Researcher: Which surface of the target does this antibody Fv cover?

Modeller: On YvoA, an HTH-type transcriptional repressor from Streptomyces, it covers an arginine-rich helical face, the neighbouring strands with their exposed hydrophobic side chains, and the adjoining loops. All structures and binding outcomes here are computed, not measured.

Researcher: The target sequence is: MAAESNSSPIDPSKIAYVYMQVADHIAARIASGDLRPGARLPGERDLGTEYGVAYLTARRAIRELRERGLVVTLPAKGTFVAYPPEPEAGSTPEQ

The starting design is: VH: EVQLVQSGAEVKKPGSSVKVSCKASGGTFRFSYYSWVRQAPGQGLEWMGVILPILGLADYAQKFQGRVTITADESTSTAYMELSSLRSEDTAVYYCARSSILLGYEIFDYWGQGTLVTVSS VL: NFMLTQPHSVSESPGKTVTISCTRSSGDIEIGKVQWYQQRPGSAPTTVIYRNDKRLRGVPDRFSGSIDSSSNSASLTISGLKTEDEADYYCQSEDEDVKDLVFGGGTKLTVL

Computed backbone of the complex, before any changes:
């Protein structure tokens, strides 16, 4: 992490599990609107590269986001930012 | 409160196709996954594929890729599964199953009553 | 792909406790998670346990699930057995590498 000029969102020295830090960072991007409902996330290997973590760590992060209801997954089509249930966003898709 | 009501039993000849319907009520159709799971007589459960209507995208188990098509019609709140090139081994009860977005596609919270498809000459 | 192995049958008397095992042959069961389904004769399946140990709404608390990462296995435990618990039980896990939900072969529970 120090090798990336402190811009990396992941700090292995912190108590929180690394996969949770990845999940929290993506969750923040969803909350800020940087990742919009229906947007496709990069695959697990590409996310691993982006965050500087093993691809299995990225996989655990995606699973965490699925369990929070922030993303929806189709096995072959990939992972997408969720529309909120019974939601304003589902009624008025972002265009 | 969610109910899934499937179309009636069908008898089909080998080489033909069958299309089974699953009408959902009591929930929000486009914000739920709809999977199809079959069970041959005296056998276990076998997942066939899933659709998420809000994305308009479906995925299929590898075993059924190329033979199964799963679709959804939001105007009627109905999911469909079509299986082509039927063989006697396709004789089974076909279930639709719903998963909420919050649970994820792998966790079914409601099941239809099942549709028996019999494939015989 | 992996397999989920369950005993073919188990039996126990009313009021007792039974445990049904589910062992995953490869990959990490903790990542794939485990669901449990009950199917009474002639009926559609119903979901009893999701995400290893959570009961679906309306499921009695005498049903519990657990996971053992060291043996790559899951267990469904039913305490205070009732005759209405007589059913087939299926475990299920996601294959995180391919496009599949894998079911165990099922366990027939006989109550007395």

Numbering is sequential along each chain. Binder residues carry HC or LC for heavy or light chain, and unprefixed residues belong to the target. Each candidate is compared with the parent, the best design so far.

Does LC D97W, in CDR-L3, reduce affinity?

Modeller: No, predicted affinity stays about the same. The aspartate forms a salt bridge with R59, whereas tryptophan rests against Y55. Either the bridge contributes little or the new packing offsets its loss. The parent stays.

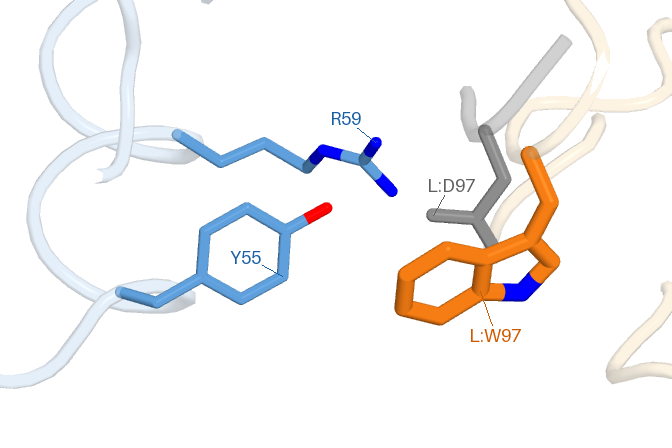
LC D97W beside target Y55 and R59, with the old side chain gray, the new one orange and target residues blue. Only one of the repeated predictions is pictured each time, with dashes for its possible hydrogen bonds; the text follows the consensus of the predictions, so the two can differ.

Researcher: Are HC A58W in CDR-H2 and LC K99F in CDR-L3 together expected to increase affinity?

Modeller: No, a decrease is expected, so neither is kept. In the parent, the HC A58 backbone hydrogen-bonds to K77 and LC K99 lies against P75. The candidate cannot be placed reliably on the target. The added aromatic bulk may crowd that loop, but neither mutation can be singled out.

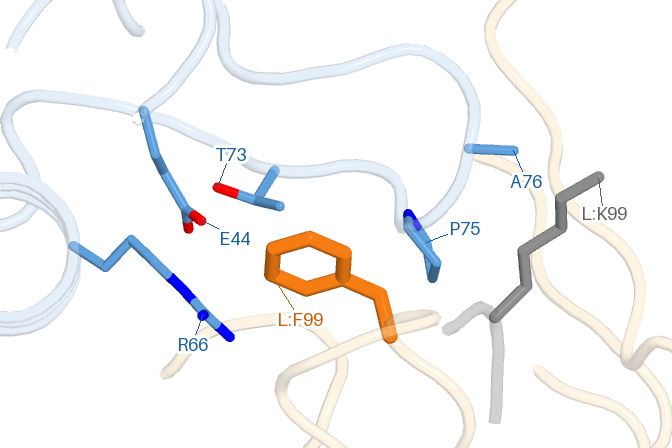
LC K99F, overlaid on the parent's pose, near target E44, R66, T73, P75 and A76.

Researcher: Predict how LC D97S with LC K99T affects complex formation.

Modeller: It is predicted to be essentially unaffected, and the parent stands. Serine gives up the R59 salt bridge without finding a stable partner, while threonine still meets P75. This suggests that neither the bridge nor the lysine's length is essential.

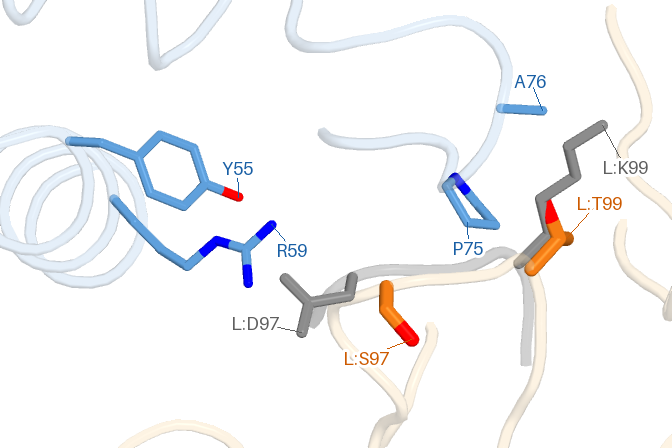
LC K99T and LC D97S near target Y55, R59, P75 and A76.

Researcher: Can I order LC G32P, in CDR-L1, without worrying about losing binding?

Modeller: Going by the prediction, yes: binding should improve greatly. Glycine makes a backbone hydrogen bond to R63, while proline packs against that residue. HC L52 also gains contact with L74, and LC K33 leaves R63. Proline's ring restricts the backbone, so it may hold the loop in a shape that suits the helix. This becomes the parent.

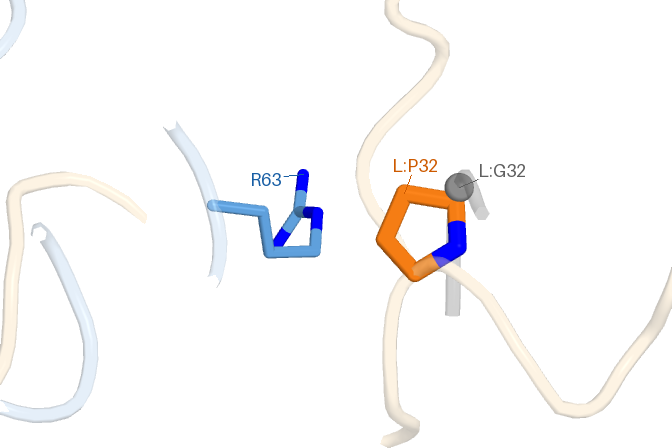
LC G32P beside target R63.

Researcher: How does HC I101T, in CDR-H3, look for binding?

Modeller: Promising: predicted binding improves, and the mutation is carried forward. Both side chains sit against V72, so the contacts do not explain the gain. Threonine keeps the branched shape while being smaller and more polar, which might suit a partly exposed position.

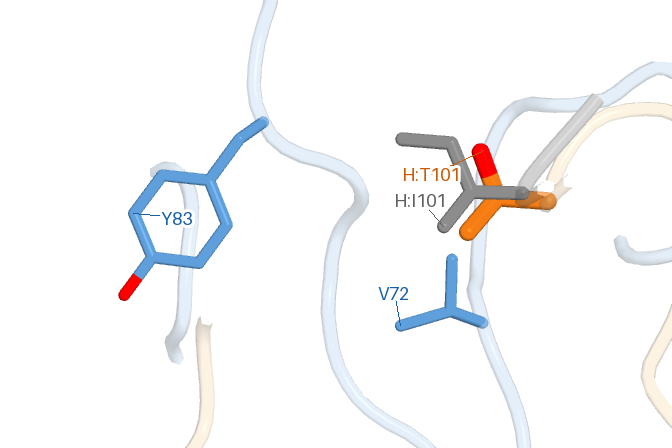
HC I101T near target V72 and Y83.

Researcher: Does HC L55F, in CDR-H2, reduce affinity?

Modeller: Yes, predicted affinity falls, so leucine stays. It packs against F80 and Y83; phenylalanine keeps both and also reaches G38 and V72. Nearby, HC D59 shifts its packing from K77 to L74. The ring touches more of the target, but may displace the loop in doing so.

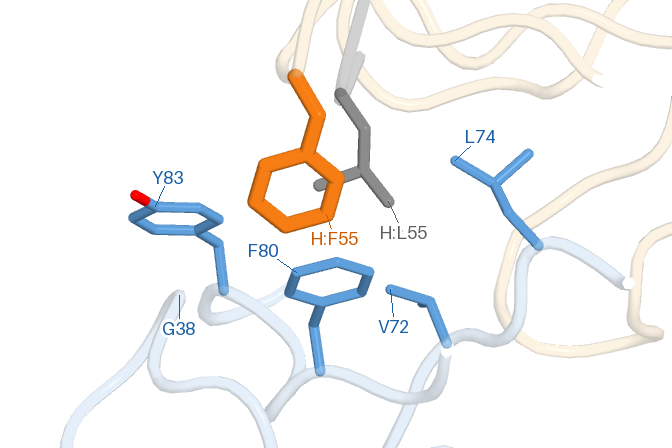
HC L55F among target G38, V72, L74, F80 and Y83.

Researcher: Is LC P32F with LC D97N expected to increase affinity?

Modeller: No, a decrease is expected, and both are dropped. Phenylalanine lies against R59 instead of R63, and asparagine loses the R59 salt bridge. HC E106 and LC E94 also lose their bridges to R63. Since other replacements of LC D97 are tolerated, removing the proline is the likelier cause, though the pair cannot establish that.

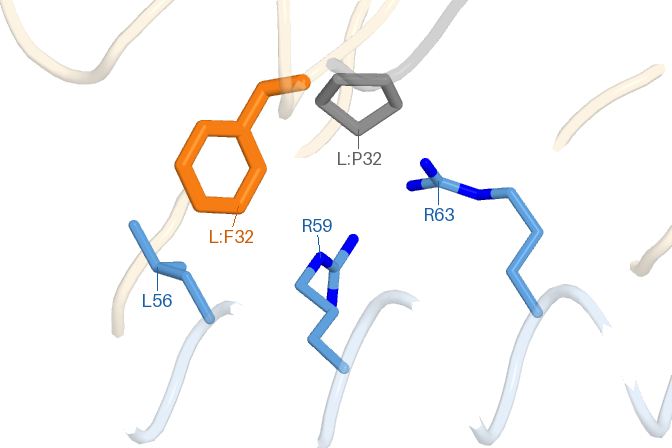
LC P32F near target L56, R59 and R63.

Researcher: What is the prediction for complex formation with HC I54V, in CDR-H2?

Modeller: It is predicted to be about the same. Valine is one carbon smaller but meets Y83 as isoleucine does, so either branched hydrophobic side chain seems sufficient. The parent keeps isoleucine.

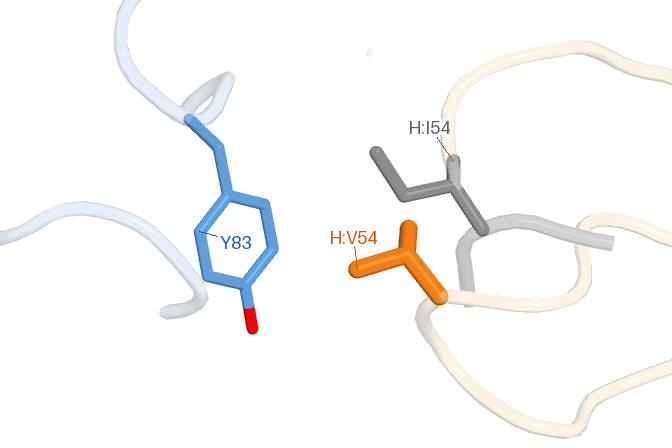
HC I54V beside target Y83.

Researcher: Can I order LC I31D, in CDR-L1, without sacrificing binding?

Modeller: Yes, binding is expected to hold steady. Isoleucine rests against R60, whereas aspartate forms salt bridges with R60 and R63. LC E96 gains a bridge to R66, but HC E106 and LC E94 lose theirs to R63. The extra acid appears to redistribute charge pairing without net benefit, and is not kept.

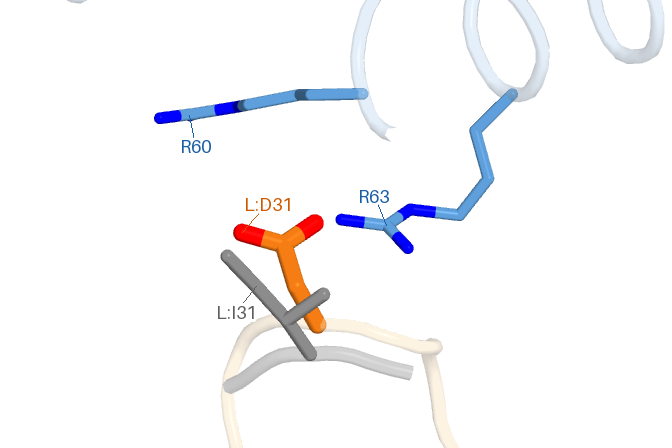
LC I31D beside target R60 and R63.

Researcher: How does HC Y33P, in CDR-H1, look for binding?

Modeller: Poor: modelled binding deteriorates, so tyrosine remains. It hydrogen-bonds to the T73 backbone and packs along T73 and L74, while proline only grazes V72. HC V50 also leaves P75, and HC T101 leaves V72. Proline probably fails here because it has neither the reach nor a hydrogen-bonding side chain for this strand.

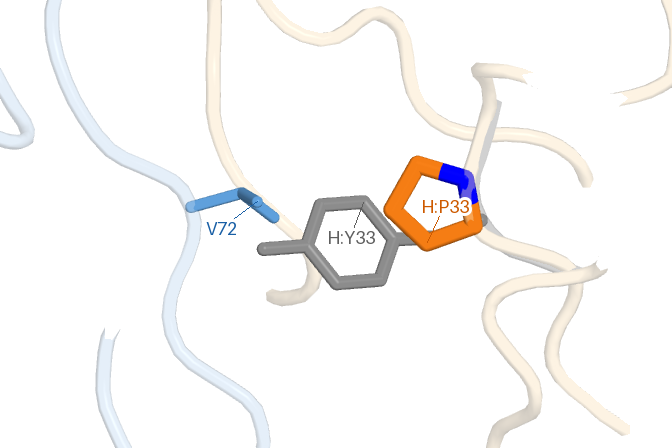
HC Y33P near target V72, with the parent overlaid on the candidate's pose.

Researcher: Does LC P32W with LC D97W reduce affinity?

Modeller: Yes, predicted affinity drops sharply, and the parent stands. LC W32 contacts R59 in place of R63, and LC W97 trades the R59 bridge for packing against Y55. LC K33 also loses its bridge to E67. LC D97W alone is neutral in the starting design, which points to the bulky replacement of proline as the probable problem.

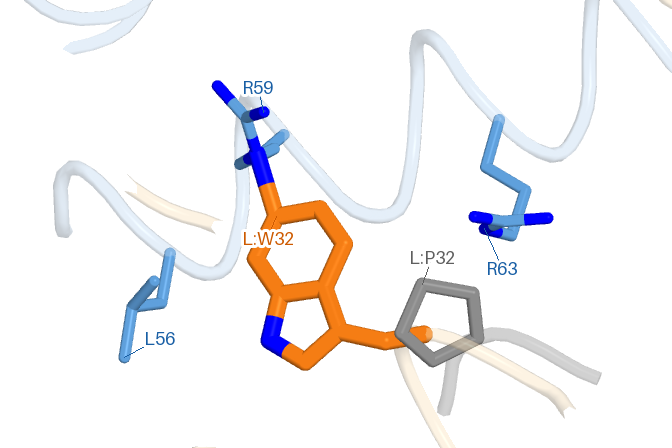
LC P32W near target L56, R59 and R63.

Researcher: Are HC Y105M in CDR-H3 and LC K33R in CDR-L1 together expected to increase affinity?

Modeller: No, a large decrease is expected, so neither is kept. Methionine preserves tyrosine's contact with P75, and arginine preserves the E67 bridge while adding packing there. Elsewhere, HC Y33, HC V50 and HC D59 lose packing against T73, P75 and K77, respectively. The heavy chain may shift, but the contacts explain neither the size of the drop nor which mutation causes it.

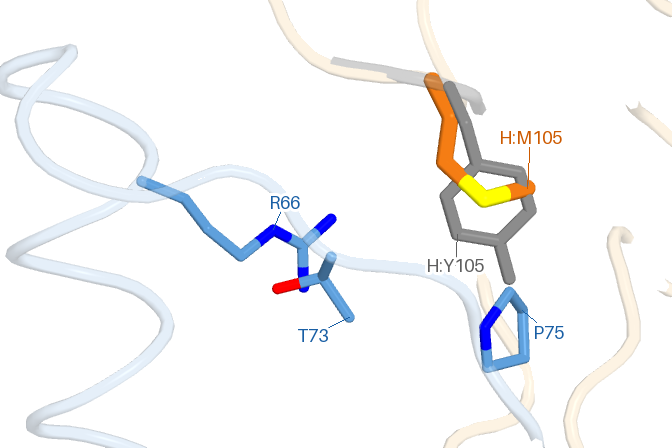
HC Y105M near target R66, T73 and P75.

Researcher: Predict the effect on complex formation of HC L57Y in CDR-H2 with LC R51L in CDR-L2.

Modeller: It is predicted to be strongly disfavoured, leaving the parent in place. Tyrosine touches L74, K77 and F80, just as leucine does. LC L51 loses arginine's contact with E67, LC K33 loses its bridge there, and LC P32 leaves R63. A looser hold on the helix is plausible, as is crowding by tyrosine, and the two cannot be separated.

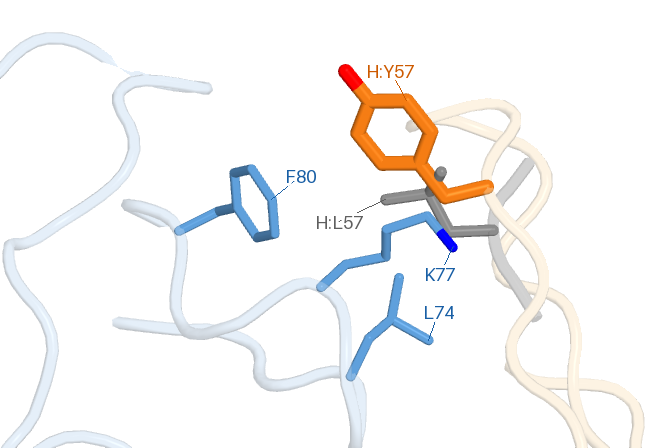
HC L57Y among target L74, K77 and F80.

Researcher: Can I order HC L52F, in CDR-H2, without worrying about binding?

Modeller: No, binding is predicted to drop, so leucine is retained. Both residues contact V72 and L74, but with phenylalanine, HC Y33 stops packing against T73 and HC D59 moves its packing from K77 to L74. The rigid ring may fit this strand surface less well.

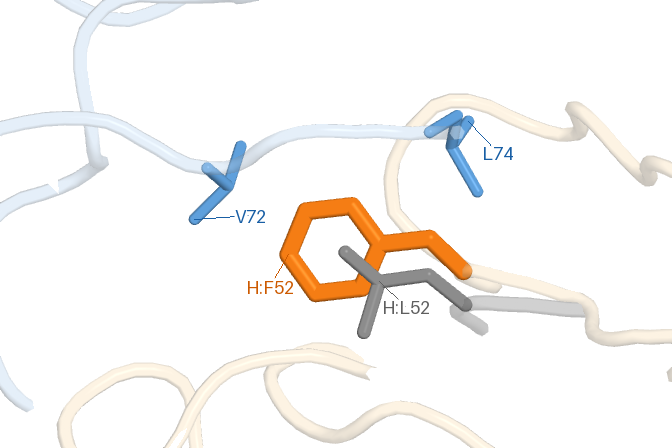
HC L52F beside target V72 and L74.

Researcher: How does HC F31N in CDR-H1, with LC V98T in CDR-L3, look for binding?

Modeller: Promising: computed binding improves, and both are kept. Phenylalanine lies against Y83 and E86, whereas asparagine hydrogen-bonds to the P84 backbone. LC V98 has no persistent contact, and threonine just brushes P75. HC Y33 also shifts its packing from T73 and L74 to V72. An amide may suit the backbone around P84 better than a ring does, but neither mutation can take the credit alone.

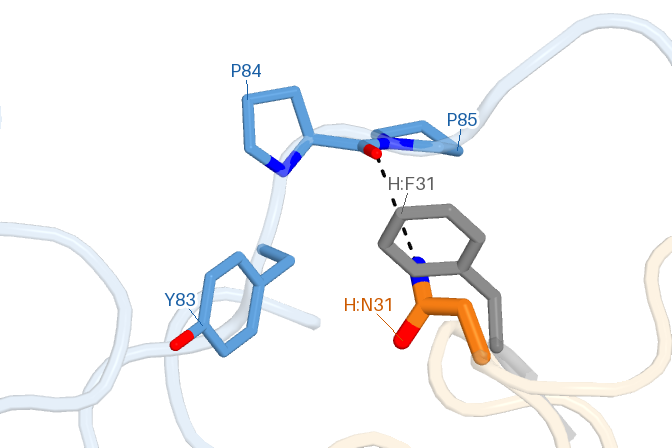
HC F31N near target Y83, P84 and P85, with the parent overlaid on the candidate's pose.

Researcher: Which candidate ranks highest overall?

Modeller: The one combining LC G32P, HC I101T, HC F31N and LC V98T. It is predicted to bind far better than the start, with a confidently modelled interface. Its sequence is: VH: EVQLVQSGAEVKKPGSSVKVSCKASGGTFRNSYYSWVRQAPGQGLEWMGVILPILGLADYAQKFQGRVTITADESTSTAYMELSSLRSEDTAVYYCARSSTLLGYEIFDYWGQGTLVTVSS VL: NFMLTQPHSVSESPGKTVTISCTRSSGDIEIPKVQWYQQRPGSAPTTVIYRNDKRLRGVPDRFSGSIDSSSNSASLTISGLKTEDEADYYCQSEDEDTKDLVFGGGTKLTVL

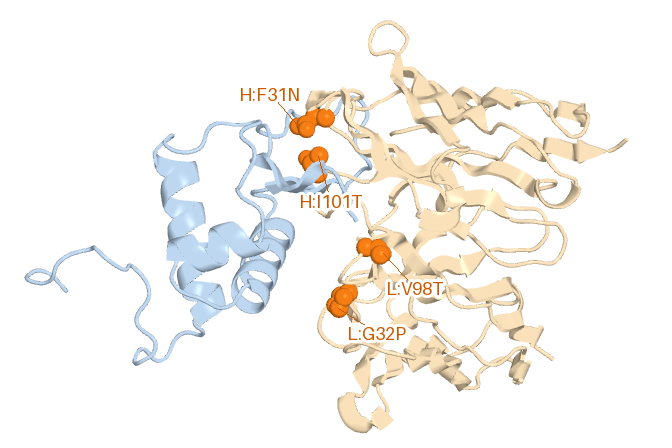
The whole final complex, with the target pale blue, the binder pale orange and side chains that differ from the start as orange spheres.

Researcher: What does this target want from a binder?

Modeller: Along the helix, the predictions favour LC P32 against R63, the clearest single gain. Around it, acidic HC E106 and LC E94 pair with target arginines, while basic LC K33 and LC R51 face E67. LC I31 and LC D97 appear more replaceable.

Over the strands, they favour leucines at HC 52 and HC 55, a small polar threonine at HC 101, and HC Y33 reaching the T73 backbone. HC L57, HC D59 and HC Y105 cover L74 through K77, though their individual contributions are unresolved. Polar HC N31 and LC T98 are favoured as a pair.

The predictions argue against proline at HC 33 and against aromatic replacements for LC P32 or the CDR-H2 leucines, although the evidence at LC 32 and HC 57 comes from paired mutations. Extra contacts or salt bridges alone do not ensure better predicted binding.